# Editing a nanobody against ribosomal protein bS6

Our target is small ribosomal subunit protein bS6 from Bdellovibrio bacteriovorus.

Target sequence: METTTTKKPYEVVVLMHPDASLEEQKDLFKKNKATIESYKGSINSLETWGKRTLATPIGKLKKAIYFHSTFEADTQAIAELERTMRINDKVLRFMHTRLDERTSLGKFMEGFKKGLAESAAREKEREAKAAARKAAFAAAKAERSERYDKGE

Starting nanobody, numbered sequentially rather than by antibody convention: QVQLQESGGGLVQPGGSLRLSCAASGFTFDDYSMGWVRQAPGEGREWVSAINNILDLTYYADSVKGRFTIARDNVKNTLYLLMDSLKSDDTAVYYCARPAQIYFTPGTNFAYWGQGTQVTVSS

This is the structural model for those sequences.
Amino acid sequence: METTTTKKPYEVVVLMHPDASLEEQKDLFKKNKATIESYKGSINSLETWGKRTLATPIGKLKKAIYFHSTFEADTQAIAELERTMRINDKVLRFMHTRLDERTSLGKFMEGFKKGLAESAAREKEREAKAAARKAAFAAAKAERSERYDKGE
Amino acid sequence: QVQLQESGGGLVQPGGSLRLSCAASGFTFDDYSMGWVRQAPGEGREWVSAINNILDLTYYADSVKGRFTIARDNVKNTLYLLMDSLKSDDTAVYYCARPAQIYFTPGTNFAYWGQGTQVTVSS
């Protein structure tokens, strides 16, 4: 029985400098994993969508590398995670949110995965519409050229 | 040019084990998340497992959790699927897969595939 532990479920959003190398990204999260584990926690998920345009620029930066992670850890882990991220010059922003205690991490992850699938479906739909418009424009242009050639 | 070549499939009895391998070339292997997808006769492709490129976190479909293990060897540019406690429902062609981009979430589309390796579980 670990009745003295204050292990709680968290989510975190981390924004990294758009020029952060893949190695710098890996090193950050390896350090964060080690910190979480030292506070008797574990990482449940780590997702990234790569470079994304910021809704609000951070200084002169209009893009960042977006990460979302869920984990469980002793509440004290948050202070150390934020301390080490704050001194990392490639970390622009971070935000920890403690998940509702009545909502399991499993339920939260299902909602998160569903939201990602809906977002991907919307992006795929926009891409399909753009491709259809491009194809329709190309077909109309080709048809106009064909008519011209035949008229000559 | 991205190339993925699966091997290690075969015929095995229920309860048996197999190790699938996927030799990768034409890209920087450890920059990408990788995964396994399978296709049973007459069915669509089913996501099986993935390993991400940031922490090597592993993800499994519920149907294979506890029985399958994904692993990668970045020195040999090889992805593995260790399959234990095989069932007839596991009979399928297994594909090694890579996403289009270096960033990946479980359940997202893979863009590159190998030719597949047949796994048949039969009593």
């Amino acid at each position: 029985m670990e009745t003295t532990t204050t292990k709680k479920p968290y989510e975190v959003v981390v924004l990294m400098h758009p020029d952060a190398s893949l190695e710098e990204q890996k090193d950050l999260f390896k350090k964060n994993k080690a910190t979480i584990e030292s506070y008797k926690g574990s990482i449940n998920s780590l997702e990234t969508w790569g470079k994304r345009t910021l809704a609000t620029p951070i200084g002169k930066l209009k893009k960042a590398i977006y990460f979302h992670s869920t984990f469980e850890a002793d509440t004290q882990a948050i202070a150390e995670l934020e301390r080490t991220m704050r001194i990392n010059d490639k970390v622009l922003r971070f935000m920890h949110t403690r998940l509702d205690e009545r909502t399991s991490l499993g339920k939260f992850m299902e909602g998160f995965k569903k939201g990602l699938a809906e977002s991907a479906a919307r992006e795929k739909e926009r891409e399909a519409k753009a491709a259809a418009r491009k194809a329709a424009f190309a077909a109309a242009k080709a048809e106009r050229s064909e008519r011209y050639d035949k008229g000559e | 040019q991205v190339q993925l070549q699966e091997s290690g499939g075969g015929l095995v009895q229920p309860g048996g084990s197999l190790r699938l391998s996927c030799a990768a070339s034409g890209f920087t292997f450890d920059d990408y998340s990788m995964g396994w997808v399978r296709q049973a006769p007459g069915e669509g492709r089913e996501w099986v497992s993935a390993i991400n490129n940031i922490l090597d976190l592993t993800y499994y479909a519920d149907s294979v959790k506890g029985r399958f293990t994904i692993a990668r060897d970045n020195v040999k540019n090889t992805l593995y699927l260790l399959m234990d406690s095989l069932k007839s429902d596991d009979t399928a062609v297994y594909y090694c897969a890579r996403p289009a981009q270096i960033y990946f979430t479980p359940g997202t589309n893979f863009a590159y595939w190998g030719q597949g390796t047949q796994v048949t579980v039969s009593s």

Every structure and binding outcome here comes from computation, and none has been measured.

## Isoleucine 102 to histidine

We begin in CDR3 with isoleucine 102 to histidine, and predicted binding is about the same. Isoleucine has no steady target contact, while histidine just grazes the target's Leu22. New framework contacts appear, but binder Tyr103 loses its hydrogen bond to target Gln25, so the changes may cancel. The start remains the template, our running best.

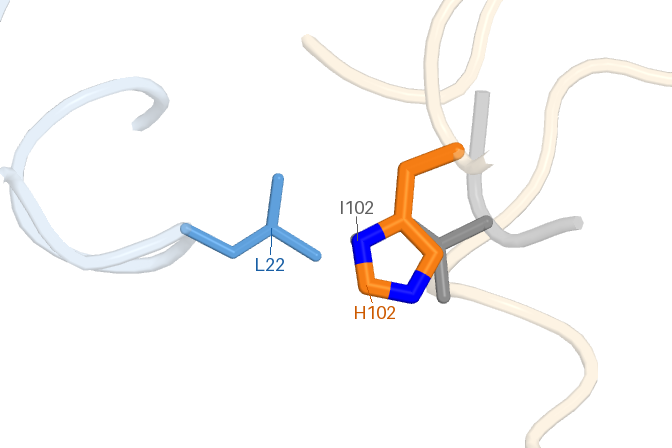
Isoleucine 102 to histidine beside target Leu22, with the old side chain gray, the new one orange and the target blue. The close-ups each come from a single predicted structure, whose polar contacts are dashed; the text follows the consensus of the predictions, so the two can differ.

## Asparagine 52 to isoleucine

In CDR2, asparagine 52 to isoleucine is predicted to bind worse. Asparagine hydrogen-bonds to the backbone of target Leu46; isoleucine's hydrocarbon side chain cannot, and hardly reaches that residue. The nanobody also shifts, and its Tyr103 loses target Gln25 and Thr48. Perhaps the hydrogen bond helps position this template, which we keep.

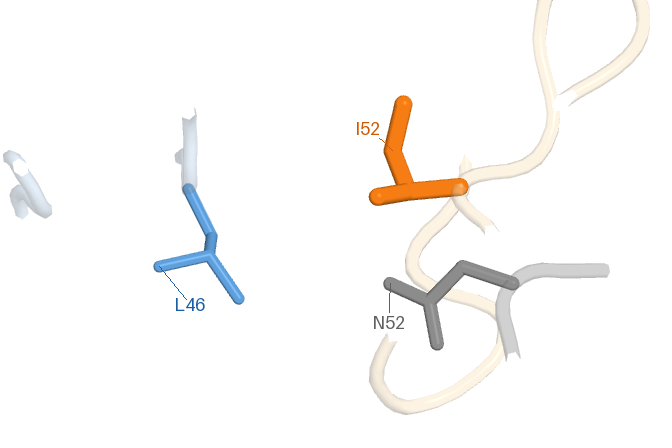
Asparagine 52 to isoleucine, with target Leu46.

## Threonine 105 to serine

Threonine 105 to serine, in CDR3, is slightly inferior by the score. Threonine rests against target Leu116, whereas serine, one methyl group smaller, only brushes target Glu47. That lost packing may explain the small cost. Threonine stays.

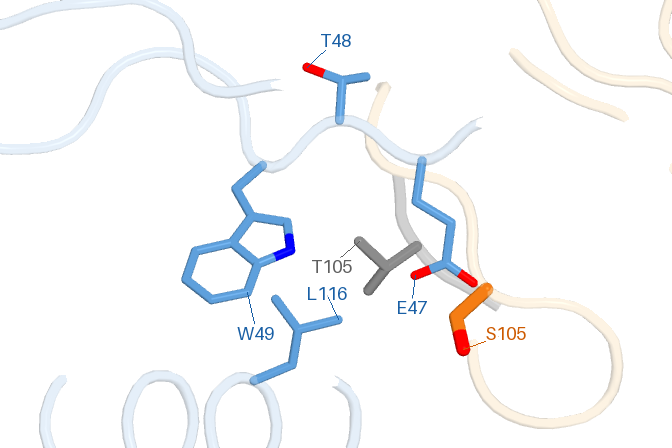
Threonine 105 to serine, with target Glu47, Thr48, Trp49 and Leu116.

## Phenylalanine 104 to tryptophan

Next door, phenylalanine 104 to tryptophan leaves the score essentially level. Phenylalanine skims target Glu47 and Thr48, and tryptophan skims only Thr48. The larger ring seems to find nothing more to bury, and the template stands.

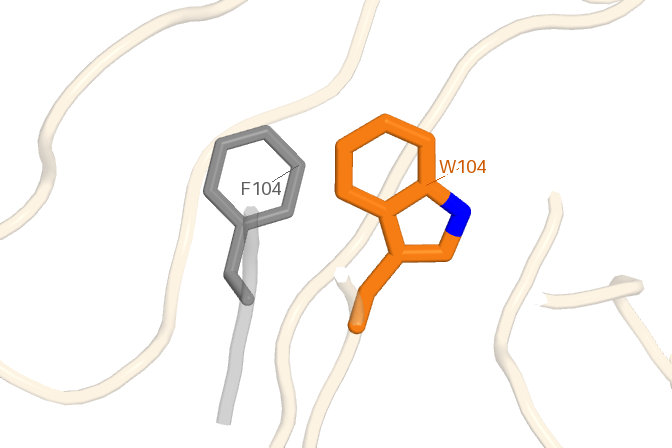
Phenylalanine 104 to tryptophan, with no target residue near enough to draw.

## Asparagine 52 to isoleucine, asparagine 53 to phenylalanine, isoleucine 102 to histidine, phenylalanine 104 to tryptophan

This candidate combines asparagine 52 to isoleucine, asparagine 53 to phenylalanine, isoleucine 102 to histidine and phenylalanine 104 to tryptophan. It is predicted to bind better, and all four edits enter the template.

In CDR2, Ile52 trades the hydrogen bond for packing against target Leu46, and Phe53 lies against target Leu22 and Lys26, which asparagine scarcely reaches. In CDR3, His102 also meets Leu22, while Trp104 has no lasting partner. Binder Asp31 gains a salt bridge to Lys26, though it nears the like charge of target Glu23.

Covering the hydrophobic Leu22 on the target's helix plausibly helps, but we cannot credit any one edit. Notice that three of them were neutral or harmful alone.

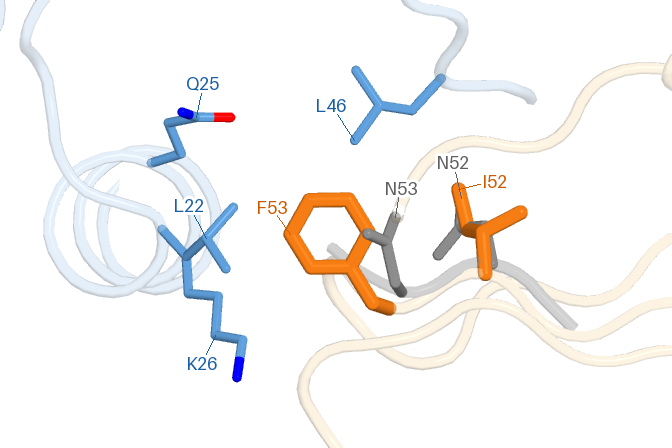
Asparagine 53 to phenylalanine and asparagine 52 to isoleucine, with target Leu22, Gln25, Lys26 and Leu46.

## Phenylalanine 53 to valine

With phenylalanine 53 to valine, the candidate is inferior by the score. Valine keeps target Leu22 but loses Lys26, suggesting that a short, branched side chain is a poor substitute for the ring. We retain phenylalanine.

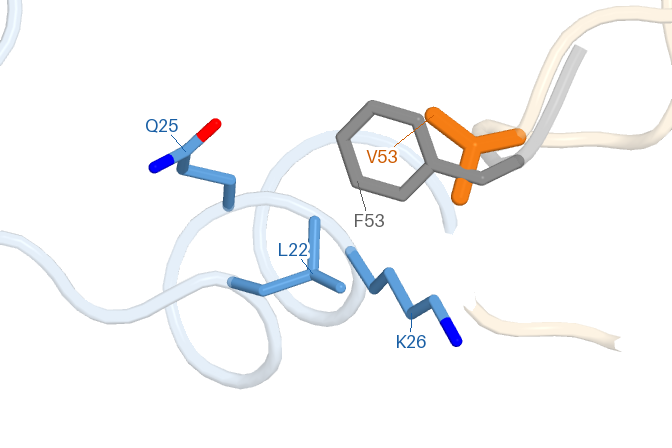
Phenylalanine 53 to valine, with target Leu22, Gln25 and Lys26.

## Glutamine 101 to aspartate

Glutamine 101 to aspartate, in CDR3, is predicted to bind better. Neither side chain holds a steady contact with the target, so contacts do not explain the gain. An effect on loop shape or overall charge is possible, but speculative. Asp101 joins the template.

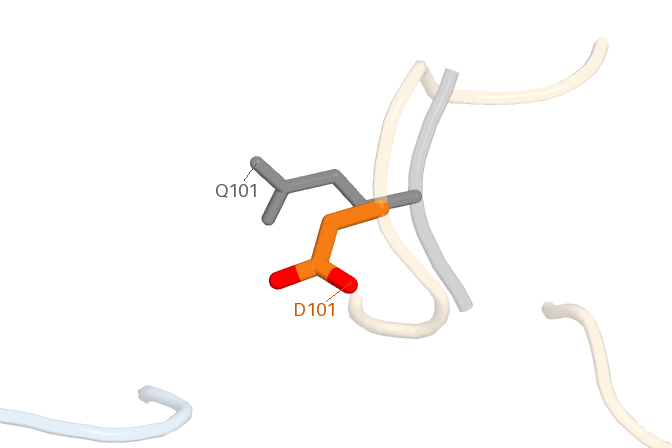
Glutamine 101 to aspartate, with no target residue close enough to show.

## Histidine 102 to isoleucine

Changing histidine 102 to isoleucine restores the starting residue, and the candidate is predicted to bind worse. Packing against target Leu22 dwindles to a light touch, and contacts gained elsewhere apparently do not compensate. Histidine made little difference in the starting nanobody, yet it matters among these neighbours, and it stays.

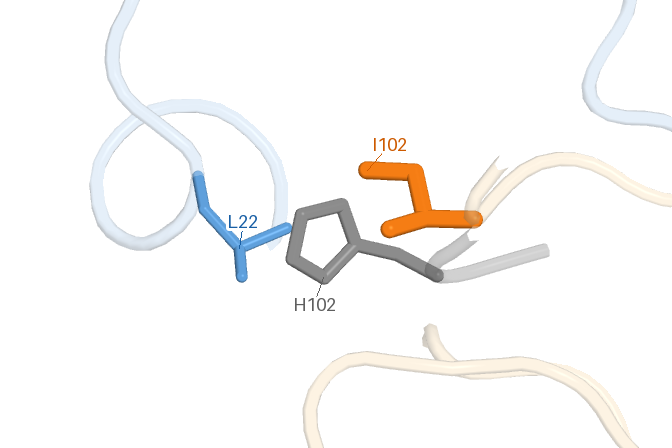
Histidine 102 to isoleucine, with target Leu22.

## Aspartate 31 to isoleucine, phenylalanine 53 to tyrosine, leucine 57 to phenylalanine, threonine 105 to leucine

Now all three loops change: aspartate 31 to isoleucine, phenylalanine 53 to tyrosine, leucine 57 to phenylalanine and threonine 105 to leucine. By the score, the result is inferior.

In CDR1, Ile31 keeps target Leu22 but gives up the salt bridge to Lys26, although binder Asp30 forms one instead. Binder Tyr53 hydrogen-bonds to target Gln25, while binder Tyr103 loses its own bond there and its packing against target Thr48. Binder Phe57 spreads along target residues 43 to 46, and binder Leu105 meets target Trp49. The rearranged polar contacts may outweigh the extra packing, but we cannot assign the blame. None of these edits is kept from this candidate.

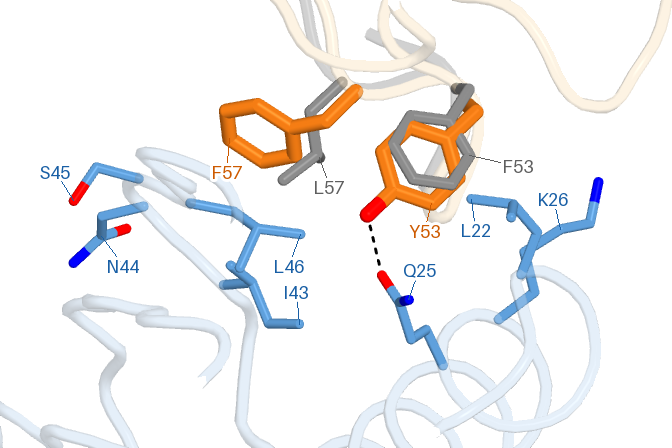
Phenylalanine 53 to tyrosine and leucine 57 to phenylalanine, with target Leu22, Gln25, Lys26 and Ile43 through Leu46.

## Phenylalanine 53 to tryptophan

Phenylalanine 53 to tryptophan is predicted to bind worse. The bigger ring keeps target Leu22 and Lys26 and adds Gln25, while binder Tyr103 loses its hydrogen bond to that glutamine. Crowding is one possible reading. The template is unchanged.

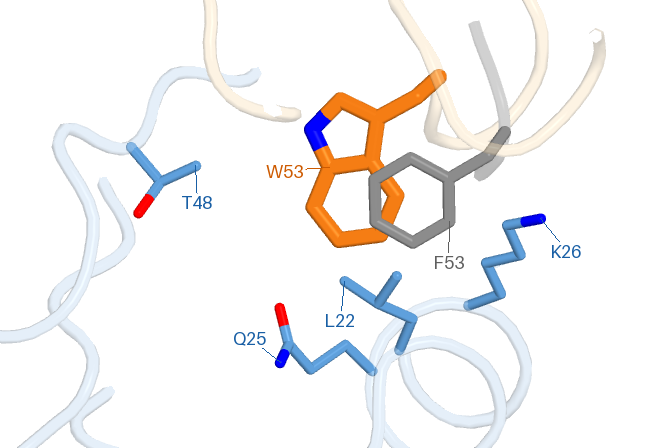
Phenylalanine 53 to tryptophan, with target Leu22, Gln25, Lys26 and Thr48.

## Phenylalanine 53 to asparagine

Taking phenylalanine 53 to asparagine gives roughly a tie by the score, so phenylalanine remains. Asparagine only grazes target Leu22 and Lys26, and binder Tyr103 again loses its bond to target Gln25. Neither lost packing nor that lost bond, then, fully explains the valine and tryptophan results. New contacts from binder Ile54 and Leu57 may compensate here.

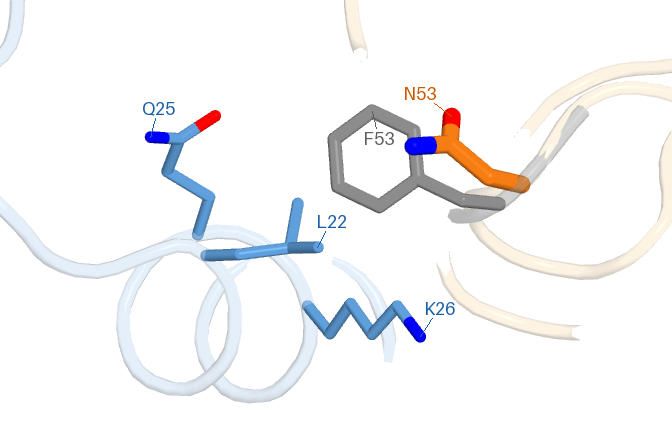
Phenylalanine 53 to asparagine, with target Leu22, Gln25 and Lys26.

## Isoleucine 52 to threonine, phenylalanine 53 to tryptophan, leucine 55 to alanine, histidine 102 to asparagine

Together, isoleucine 52 to threonine, phenylalanine 53 to tryptophan, leucine 55 to alanine and histidine 102 to asparagine are predicted to bind far worse.

Binder Leu55 covers Phe29, Lys30 and Lys33 on the target's helix; alanine retains only Lys33, with an added backbone hydrogen bond. Binder Thr52 scarcely reaches target Leu46, binder Trp53 again extends to Gln25, and binder Asn102 still meets Leu22. Lost hydrophobic cover probably adds to the cost of tryptophan, though the other edits are not tested alone. We keep the template.

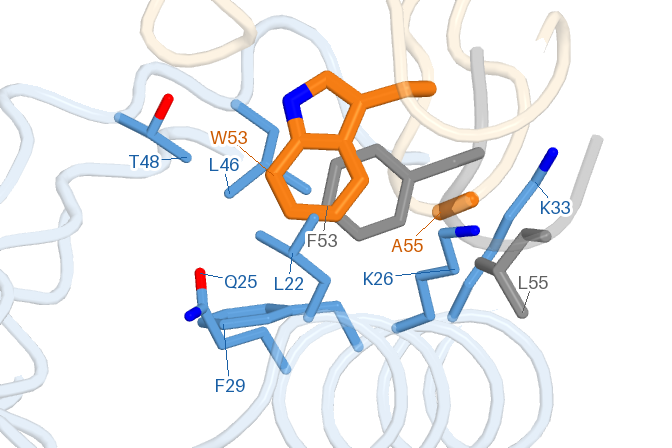
Leucine 55 to alanine and phenylalanine 53 to tryptophan, with target residues including Leu22, Gln25, Lys26, Phe29 and Lys33.

## Threonine 105 to asparagine

Threonine 105 to asparagine is superior by the score. In this template, threonine merely brushes target Thr48. Asparagine settles against Glu47, Thr48 and Trp49 on the target's strand and hydrogen-bonds to the Thr48 backbone. An amide suits exposed backbone groups, which likely explains the gain. We carry Asn105 forward.

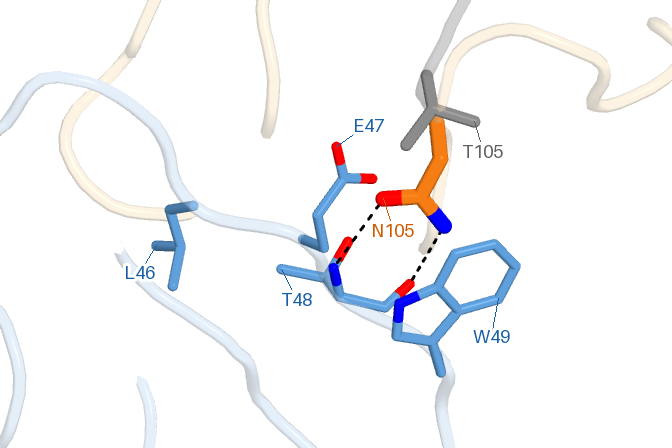
Threonine 105 to asparagine, with target Leu46, Glu47, Thr48 and Trp49.

## Leucine 57 to phenylalanine

On its own, leucine 57 to phenylalanine in CDR2 is predicted to bind slightly better. Leucine covers target Ser45 and Leu46, and the flat ring extends that cover to Ile43 and Asn44. Binder Ile52 loses its packing against Leu46, perhaps limiting the benefit. Phe57, seen earlier in a losing combination, enters the template.

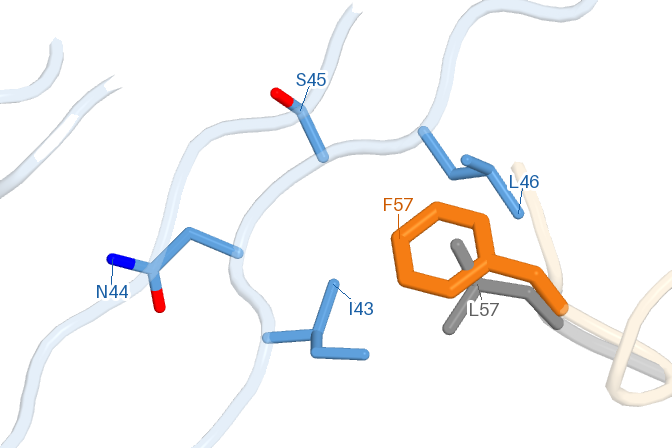
Leucine 57 to phenylalanine, with target Ile43, Asn44, Ser45 and Leu46.

## What this target wants from a binder

That last candidate is the best overall, and is predicted to bind far better than the start. It carries Ile52, Phe53, Phe57, Asp101, His102, Trp104 and Asn105, and its interface is modelled with confidence.

Final sequence: QVQLQESGGGLVQPGGSLRLSCAASGFTFDDYSMGWVRQAPGEGREWVSAIIFILDFTYYADSVKGRFTIARDNVKNTLYLLMDSLKSDDTAVYYCARPADHYWNPGTNFAYWGQGTQVTVSS

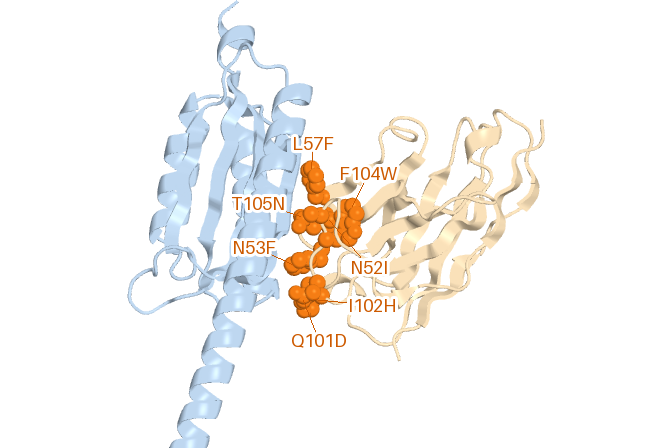
The final complex, with the target pale blue, the binder pale orange and side chains that differ from the start as orange spheres.

Along the target's helix, the predictions favor hydrophobic cover from binder Ile54 and Leu55 around target Phe29, and histidine at binder position 102 against target Leu22. The binder's acidic Asp30 and Asp31 pair with target Lys26, and its Tyr103 hydrogen-bonds to target Gln25, though no single edit tests those residues. At binder position 53, phenylalanine and asparagine fare about equally.

Along the target's strand, the predictions slightly favor an aromatic ring at binder position 57, and plainly favor an amide at 105 that bonds to the backbone, as binder Tyr59 does at target Leu46. Aspartate is preferred at binder position 101 without an evident contact, while position 104 accepts either ring tried.

The predictions argue against valine or tryptophan at binder position 53, serine at 105 and, less certainly, shrinking Leu55 or removing the charge of Asp31. Isoleucine at 52 or 102 depends on its neighbours, so judge each edit in the template that will carry it.